The starting design was an 86-residue minibinder modelled against a bacterial DUF1330 domain-containing protein.

Target sequence: MKRDAAQIEAVMGEMARHGLGGLNPAPAQLRALLEADRDGPLQFLNLLAFHDVARYPAGSELEKRGLRGADAYGLYGAVALRHVTQRDGRLTAFNQVEQELIGDAGAWHQIAILQYPSTEAFVDMALDPDYTAALVHRDAGLARTVVLVTRPLLAPRG

Starting binder sequence: MEDFEDSPEYDEFVEYFIETASEMVEKRFEGEAAEEIKRLYKELFEKAGEKKVGMAKMLKLFRLVFFYDDPEELIEELRRQIEELD

Here is the predicted structure of the unmutated complex.
């Protein structure tokens, strides 16, 4: 799965067209992902915090609907799960956060763990035009996120 | 401000859930069990659409396919969910 420098710069360029930083990886984070030679399945831990009311562009039809942030994120989530599944990925956990017991991480609403068979599967999805077209729903619904790229130390379930 | 569930966008996403559930079931299950699960998902989402179920609940129902390895357990859960919508 190792990429040469030209391949990395091509992906960097394509991803930059959709935006870097914010709810997307920062340039350094994306480059580190692309440069890593990680084998086997990866589990992406998502921490999710939603807006109360979805923030679609002013004057758009969806802005007029007053969708809750979590519901707008749900529209993106349906599209994302299709693309994950098409690339042999899986949703392995989906939990409501009930309480921060230890720490000072701020308010989180949900977590999700998505398994991808490879970094390539994730990158191919992230560059797919139908996937990127759905990001308007994620951006409208999601106030804050953290995504951690993890490797299972025990075999993932189901 | 209008409820999203009364919009044409909501109806489009109900159909999207039905279509995508079939793809996901085909990735996970085979044979007569897969056909029954697909039929139950179609019935579930059609009824959920008629009841104007919110998208967060729709997504939770959609995700059930990932959390059952035994197709008969998923069939039982989908039937239970359909009944709960009555």
């Amino acid at each position: 799965m190792k990429r040469d420098a030209a391949q990395i710069e091509a992906v960097m360029g394509e991803m930059a067209r959709h935006g870097l930083g914010g709810l997307n990886p920062a340039p350094a984070q994306l480059r580190a992902l692309l440069e890593a030679d990680r084998d086997g399945p990866l589990q992406f831990l998502n921490l999710l915090a939603f807006h109360d009311v979805a923030r679609y562009p002013a004057g758009s039809e969806l802005e007029k609907r007053g969708l809750r942030g979590a519901d707008a994120y749900g529209l993106y989530g349906a599209v994302a799960l299709r693309h994950v599944t098409q690339r042999d990925g899986r949703l392995t956990a989906f939990n409501q956060v009930e309480q921060e017991l230890i720490g000072d991480a701020g308010a989180w609403h949900q977590i999700a763990i998505l398994q991808y068979p490879s970094t390539e599967a994730f990158v191919d999805m992230a560059l797919d035009p139908d996937y990127t077209a759905a990001l308007v729903h994620r951006d409208a619904g999601l106030a804050r996120t953290v995504v951690l790229v993890t490797r299972p130390l025990l075999a993932p379930r189901g | 401000m209008e409820d999203f569930e009364d919009s044409p966008e909501y109806d489009e996403f109900v159909e999207y859930f039905i279509e995508t559930a079939s793809e996901m079931v085909e990735k996970r299950f085979e044979g007569e069990a897969a056909e029954e699960i697909k039929r139950l998902y179609k019935e579930l989402f059609e009824k959920a659409g008629e009841k104007k179920v919110g998208m967060a609940k729709m997504l939770k129902l959609f995700r059930l396919v990932f959390f059952y390895d035994d197709p008969e357990e998923l069939i039982e859960e989908l039937r239970r969910q359909i009944e709960e919508l009555d």

The binder's first and third helices lay along a target helix running roughly from Ala70 to Gln86. Its N-terminal loop met the target around Arg65, while its Phe66 and Phe67 reached the target strand from Arg90 to Phe94. All structures were predicted, and each substitution's effect was inferred from the modelled interface rather than measured. Each mutant was compared with its parent sequence, the best design up to that point.

## Mutant 1: position 23

Leucine went in place of Glu23, a first-helix residue that formed a salt bridge with target Arg82 and a hydrogen bond to Gln86. Predicted binding was reduced. The pose shifted, and leucine rested on target Thr85 and Gln86, apparently without making up for the lost polar bonds in this background.

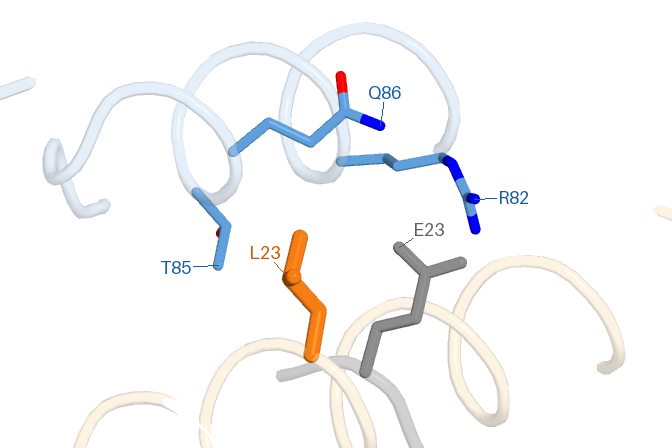
Leucine (new, orange) in place of binder Glu23 (old, gray), with target Arg82, Thr85 and Gln86 (blue). Each close-up shows one of several predicted models, with close polar atoms joined by dashes; the discussion ignores those that don't recur across predictions.

## Mutant 2: positions 16 and 67

This mutant had aspartate in place of Tyr16, which touched target Ala78, Val79 and Arg82, and isoleucine in place of Phe67, which touched target Leu91, Thr92 and Ala93. Predicted binding was greatly improved, and this became the parent sequence. The binder shifted, with Asp16 touching only target Ala78 and Ile67 making no lasting contact. Those losses did not explain the gain, though a new backbone hydrogen bond between binder Glu2 and target Arg65 may have contributed.

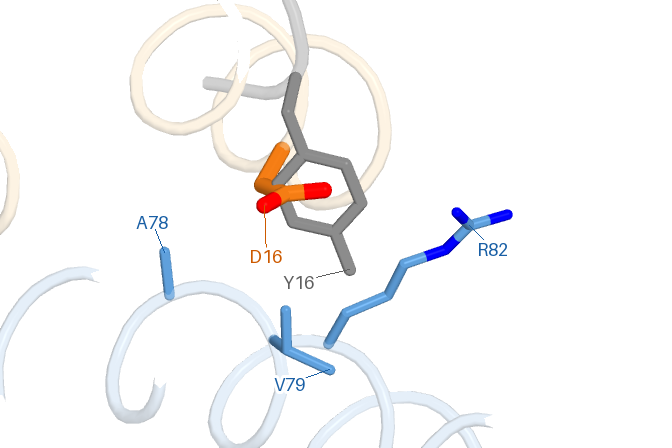
Aspartate in place of binder Tyr16, with target Ala78, Val79 and Arg82.

## Mutant 3: positions 28 and 67

Leucine in place of Arg28 accompanied phenylalanine in place of Ile67. Neither old residue consistently touched the target. The modelled interaction got much weaker. Neither new residue settled on the target, and the salt bridge from binder Glu23 to target Arg82 gave way to one from binder Asp16.

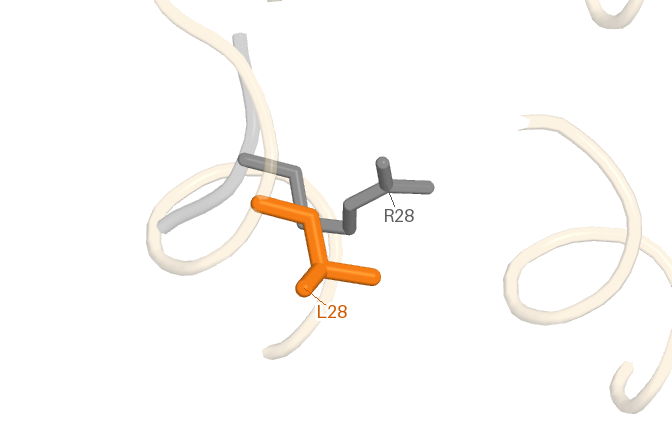
Leucine in place of binder Arg28, with no target residue near enough to draw.

## Mutant 4: position 67

Phenylalanine alone went in place of Ile67, a loop residue without a stable target partner. The predicted effect was negative. Phenylalanine did not recover its original strand contacts, and binder Met1 left target Gly66. Isoleucine suited this parent better, for reasons the contacts left unclear.

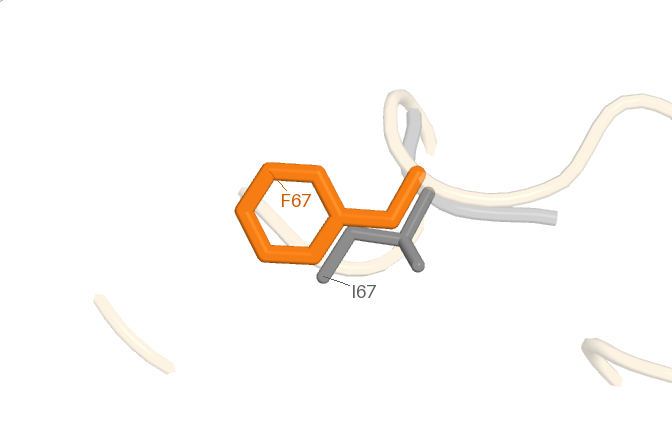
Phenylalanine in place of binder Ile67, with no target residue near enough to draw.

## Mutant 5: positions 17, 19, 23 and 66

The first helix received isoleucine in place of Phe17, which touched target Ala78 and Leu81, plus aspartate in place of Glu19 and alanine in place of Glu23, both salt-bridge partners of target Arg82. Alanine also went in place of Phe66, which lay on target Arg90. Predicted binding was far weaker. The smaller side chains at most grazed the target, suggesting a combined loss of packing and charge pairing.

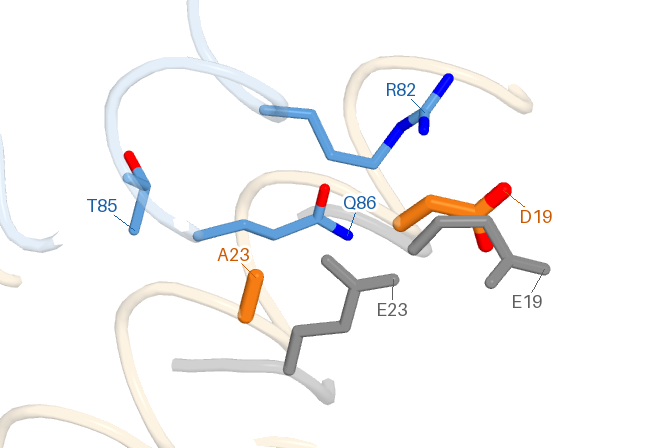
Alanine and aspartate in place of binder Glu23 and Glu19, with target Arg82, Thr85 and Gln86.

## Mutant 6: position 28

Leucine in place of Arg28, which had no lasting target contact, was now tested alone. Predicted binding was sharply reduced. Leucine also stayed off the target, and target Arg82 again traded binder Glu23 for Asp16. This apparently indirect effect could account for much of mutant 3's loss.

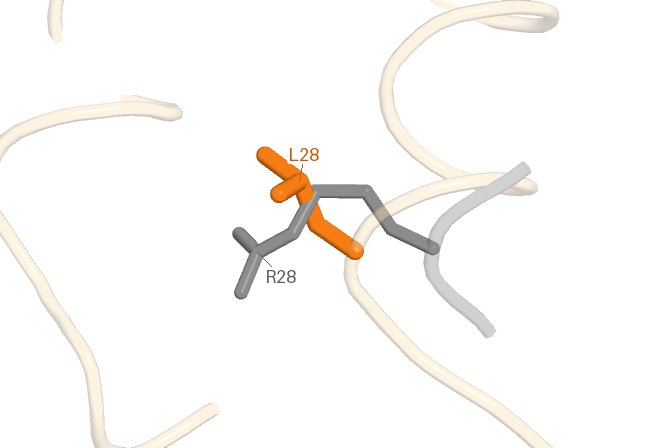
Leucine in place of binder Arg28, with no target residue close enough to show.

## Mutant 7: positions 2 and 59

Glutamine went in place of Glu2, which paired with target Arg65, and tyrosine in place of third-helix Leu59, which touched target Leu91 and Phe94. The predicted effect was strongly negative. Glutamine kept the backbone hydrogen bond but lost the salt bridge, while tyrosine touched target Phe94 and hydrogen-bonded to the Gly74 backbone. Either the missing charge or a hydroxyl in a largely nonpolar patch could have been costly.

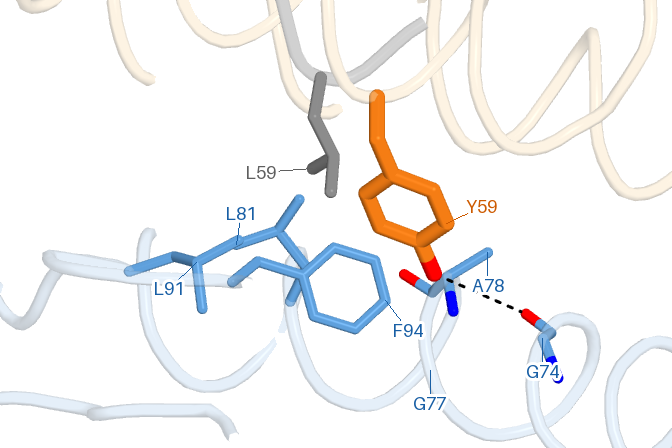
Tyrosine in place of binder Leu59, with target Gly74, Gly77, Ala78, Leu81, Leu91 and Phe94.

## Mutant 8: position 63

Alanine went in place of third-helix Arg63, which had no consistent target partner in this parent. The modelled interaction got weaker. Alanine reached target Phe94, but the pose shifted and binder Glu2 lost its backbone bond to target Arg65, perhaps outweighing that gain.

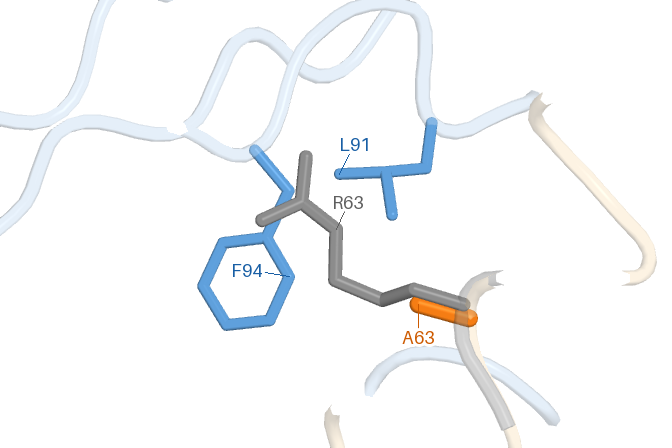
Alanine in place of binder Arg63, with the old binder overlaid on the new pose beside target Leu91 and Phe94.

## Mutant 9: positions 13, 16, 63 and 67

Alanine went in place of Phe13, which touched target Gly74 and Ala78, and tyrosine in place of Asp16, which also touched Ala78. Alanine in place of Arg63 and phenylalanine in place of Ile67 changed two sites without stable target contacts. Predicted binding was stronger, and all four substitutions entered the parent sequence.

In a shifted pose, binder Tyr16 covered target Ala78 and Val79 and hydrogen-bonded to Arg82, while binder Ala13 grazed target Leu75. Binder Ala63 met target Phe94, and binder Phe67 lay along the strand from Leu91 to Phe94. The substitutions at 63 and 67 had each been unfavorable alone, so context seemed to matter. Possibly the two alanines made room for the aromatic rings to settle.

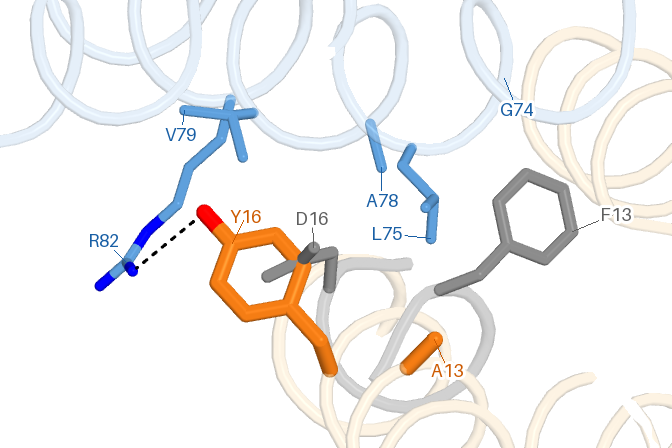
Tyrosine and alanine in place of binder Asp16 and Phe13, with target Gly74, Leu75, Ala78, Val79 and Arg82.

## Mutant 10: positions 4, 59, 63 and 69

Tyrosine went in place of Phe4, which touched target Leu62, Leu67 and Leu75, and asparagine in place of Leu59, which touched target Gly74, Gly77 and Phe94. With them came tryptophan in place of Ala63, also against Phe94, and tyrosine in place of Asp69, outside the interface. Predicted binding was greatly reduced. Binder Tyr4 lost a backbone bond to target Arg65, while Trp63 spread onto target Gly77, Leu81 and Leu91. Binder Asn59 bonded to the target Ala78 backbone but left Phe94. Burying that polar amide was one plausible cost among several.

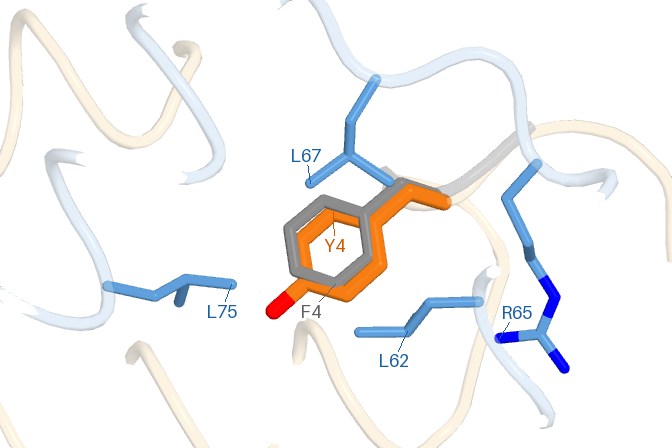
Tyrosine in place of binder Phe4, with target Leu62, Arg65, Leu67 and Leu75.

## Mutant 11: positions 9 and 59

Leucine went in place of Glu9, which paired with target Arg65 but sat near Glu61, and phenylalanine in place of Leu59, over target Gly74, Gly77 and Phe94. Predicted binding was essentially unchanged. Leucine touched target Glu61 and Leu62, probably shedding both an attraction and a repulsion. Phenylalanine added target Ala78 and Leu81, but neighboring binder residues lost contacts.

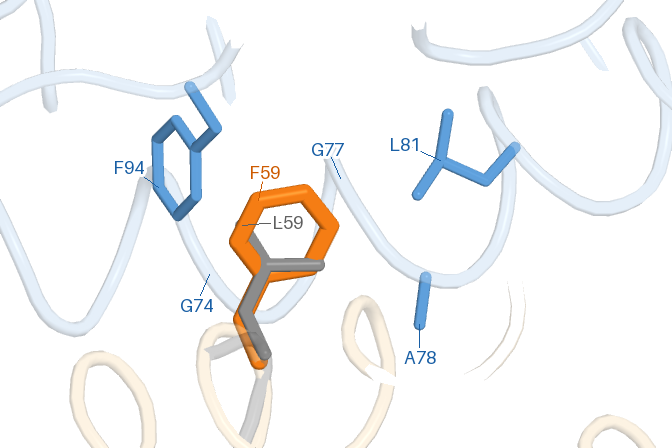
Phenylalanine in place of binder Leu59, with target Gly74, Gly77, Ala78, Leu81 and Phe94.

## Mutant 12: position 56

Tyrosine went in place of third-helix Ala56, which touched target Ala70 and Asp71. The predicted effect was neutral. The ring reached target Phe50 and hydrogen-bonded to Gln110, suggesting that this site had room to spare but offered little reward for filling it.

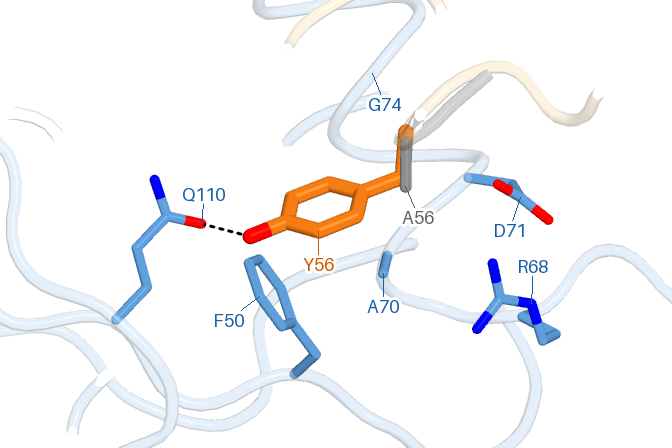
Tyrosine in place of binder Ala56, with target Phe50, Arg68, Ala70, Asp71, Gly74 and Gln110.

## Mutant 13: positions 55 and 59

Isoleucine in place of Met55, which touched target Asp71, Gly74 and Leu75, joined phenylalanine in place of Leu59, over the target glycines and Phe94. The modelled interaction stayed about as strong. Isoleucine kept methionine's partners, and phenylalanine again reached further while binder Ala63 lost target Phe94, apparently an even trade.

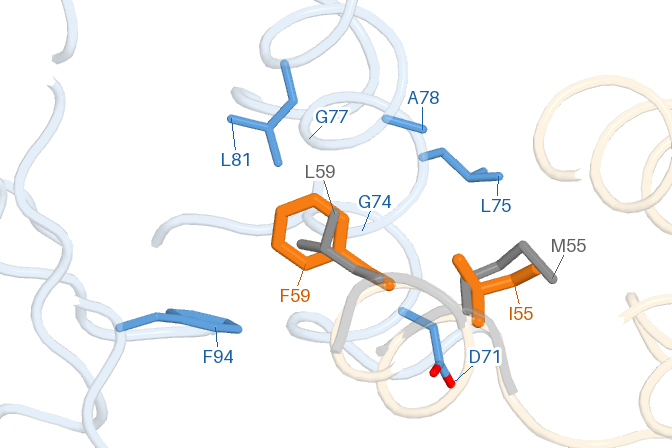
Phenylalanine and isoleucine in place of binder Leu59 and Met55, with target Asp71, Gly74, Leu75, Gly77, Ala78, Leu81 and Phe94.

## Mutant 14: positions 7, 63, 66 and 67

Tryptophans went in place of Ser7, beside target Arg65, and of Phe66 and Phe67, which covered the target strand. Leucine went in place of Ala63, against target Phe94. Predicted binding was much weaker. The pose moved, and although Trp7 and Leu63 each gained contact, Trp66 kept only target Arg90 and Trp67 lost its hold. The added bulk may have prevented close seating on the strand.

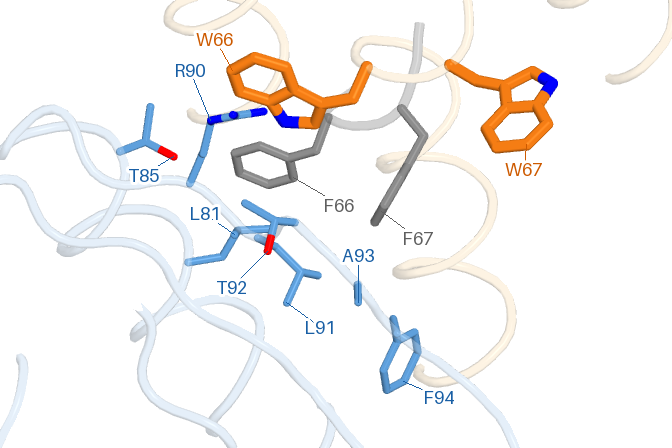
Tryptophans in place of binder Phe66 and Phe67, with target Leu81, Thr85 and Arg90 through Phe94.

## Mutant 15: position 23

Leucine in place of Glu23, again bonded to target Arg82 and Gln86, was tested in the newer parent sequence. Predicted binding was effectively unchanged. Leucine only brushed target Arg82, but binder Tyr16, Glu19 and Thr20 gained interactions with that arginine. Such compensation may explain the difference from mutant 1.

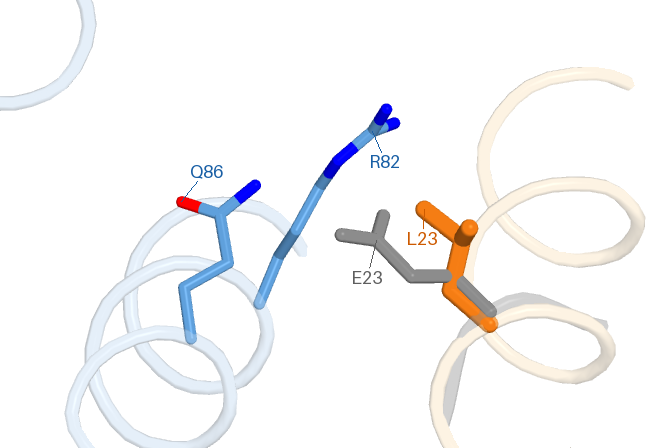
Leucine in place of binder Glu23, with target Arg82 and Gln86.

## Mutant 16: positions 9, 55, 59 and 60

This mutant combined leucine in place of Glu9, a partner of target Arg65, with isoleucine in place of Met55 and phenylalanine in place of Leu59, both on the target helix. Glutamine went in place of Lys60, which grazed target Phe94. The modelled interaction held steady. The first three repeated their earlier contacts and glutamine rested on Phe94, suggesting that these sites were fairly tolerant.

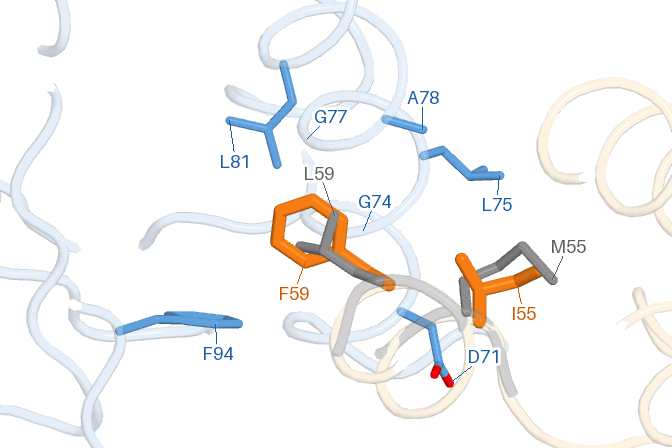
Phenylalanine and isoleucine in place of binder Leu59 and Met55, beside target Asp71, Gly74, Leu75, Gly77, Ala78, Leu81 and Phe94.

## Mutant 17: position 62

Leucine went in place of third-helix Phe62, which leaned on target Leu81. Predicted binding was improved, and the substitution was kept. The new leucine touched target Ala78, while binder Met24 and Leu59 closed onto target Leu81, with Leu59 also reaching target Tyr73. The smaller side chain probably let its neighbors fit more closely.

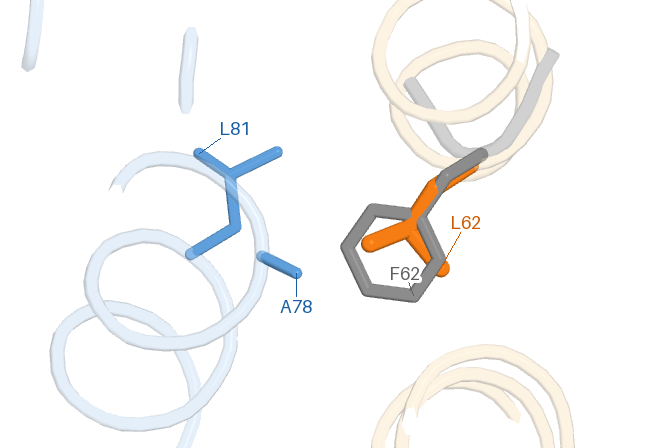
Leucine in place of binder Phe62, with target Ala78 and Leu81.

## What the predictions favored

Mutant 17 was the best design overall, with a confidently modelled interface and far stronger predicted binding than the start. Its net changes were alanine in place of Phe13, leucine in place of Phe62 and alanine in place of Arg63.

Final binder sequence: MEDFEDSPEYDEAVEYFIETASEMVEKRFEGEAAEEIKRLYKELFEKAGEKKVGMAKMLKLLALVFFYDDPEELIEELRRQIEELD

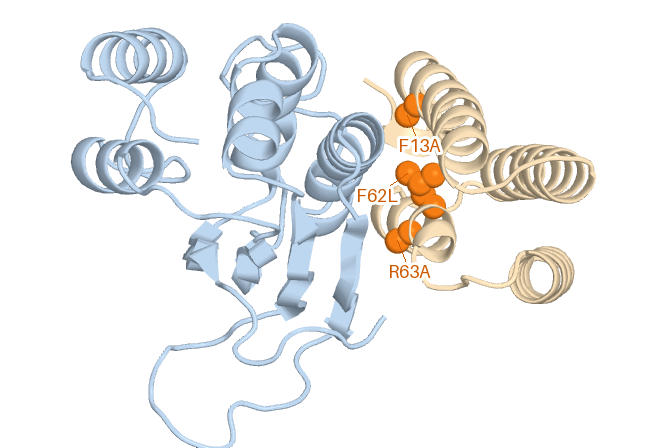
The final complex, with the target pale blue, the binder pale orange and side chains that differ from the start as orange spheres.

The predictions favored a nonpolar binder face with carefully distributed bulk. Binder Met55, Leu59 and Leu62 covered the target helix, whose glycines and alanines allowed close approach, and isoleucine at 55 and phenylalanine at 59 were tolerated. Binder Phe4 sat among target leucines, while binder Phe66 and Phe67 covered the strand. Alanines at binder positions 13 and 63 were favored as a set with Tyr16 and Phe67.

Around that face, the best model paired binder Glu2 and Glu9 with target Arg65, binder Glu19 and Glu23 with target Arg82, and binder Lys27 with target Asp88. The predictions argued against leucine at binder position 28. They also disfavored combinations that shortened several contacting side chains, put a polar group at 59, or brought large hydrophobic residues to 63 and tryptophans to 66 and 67, although the individual costs within those combinations were not separated.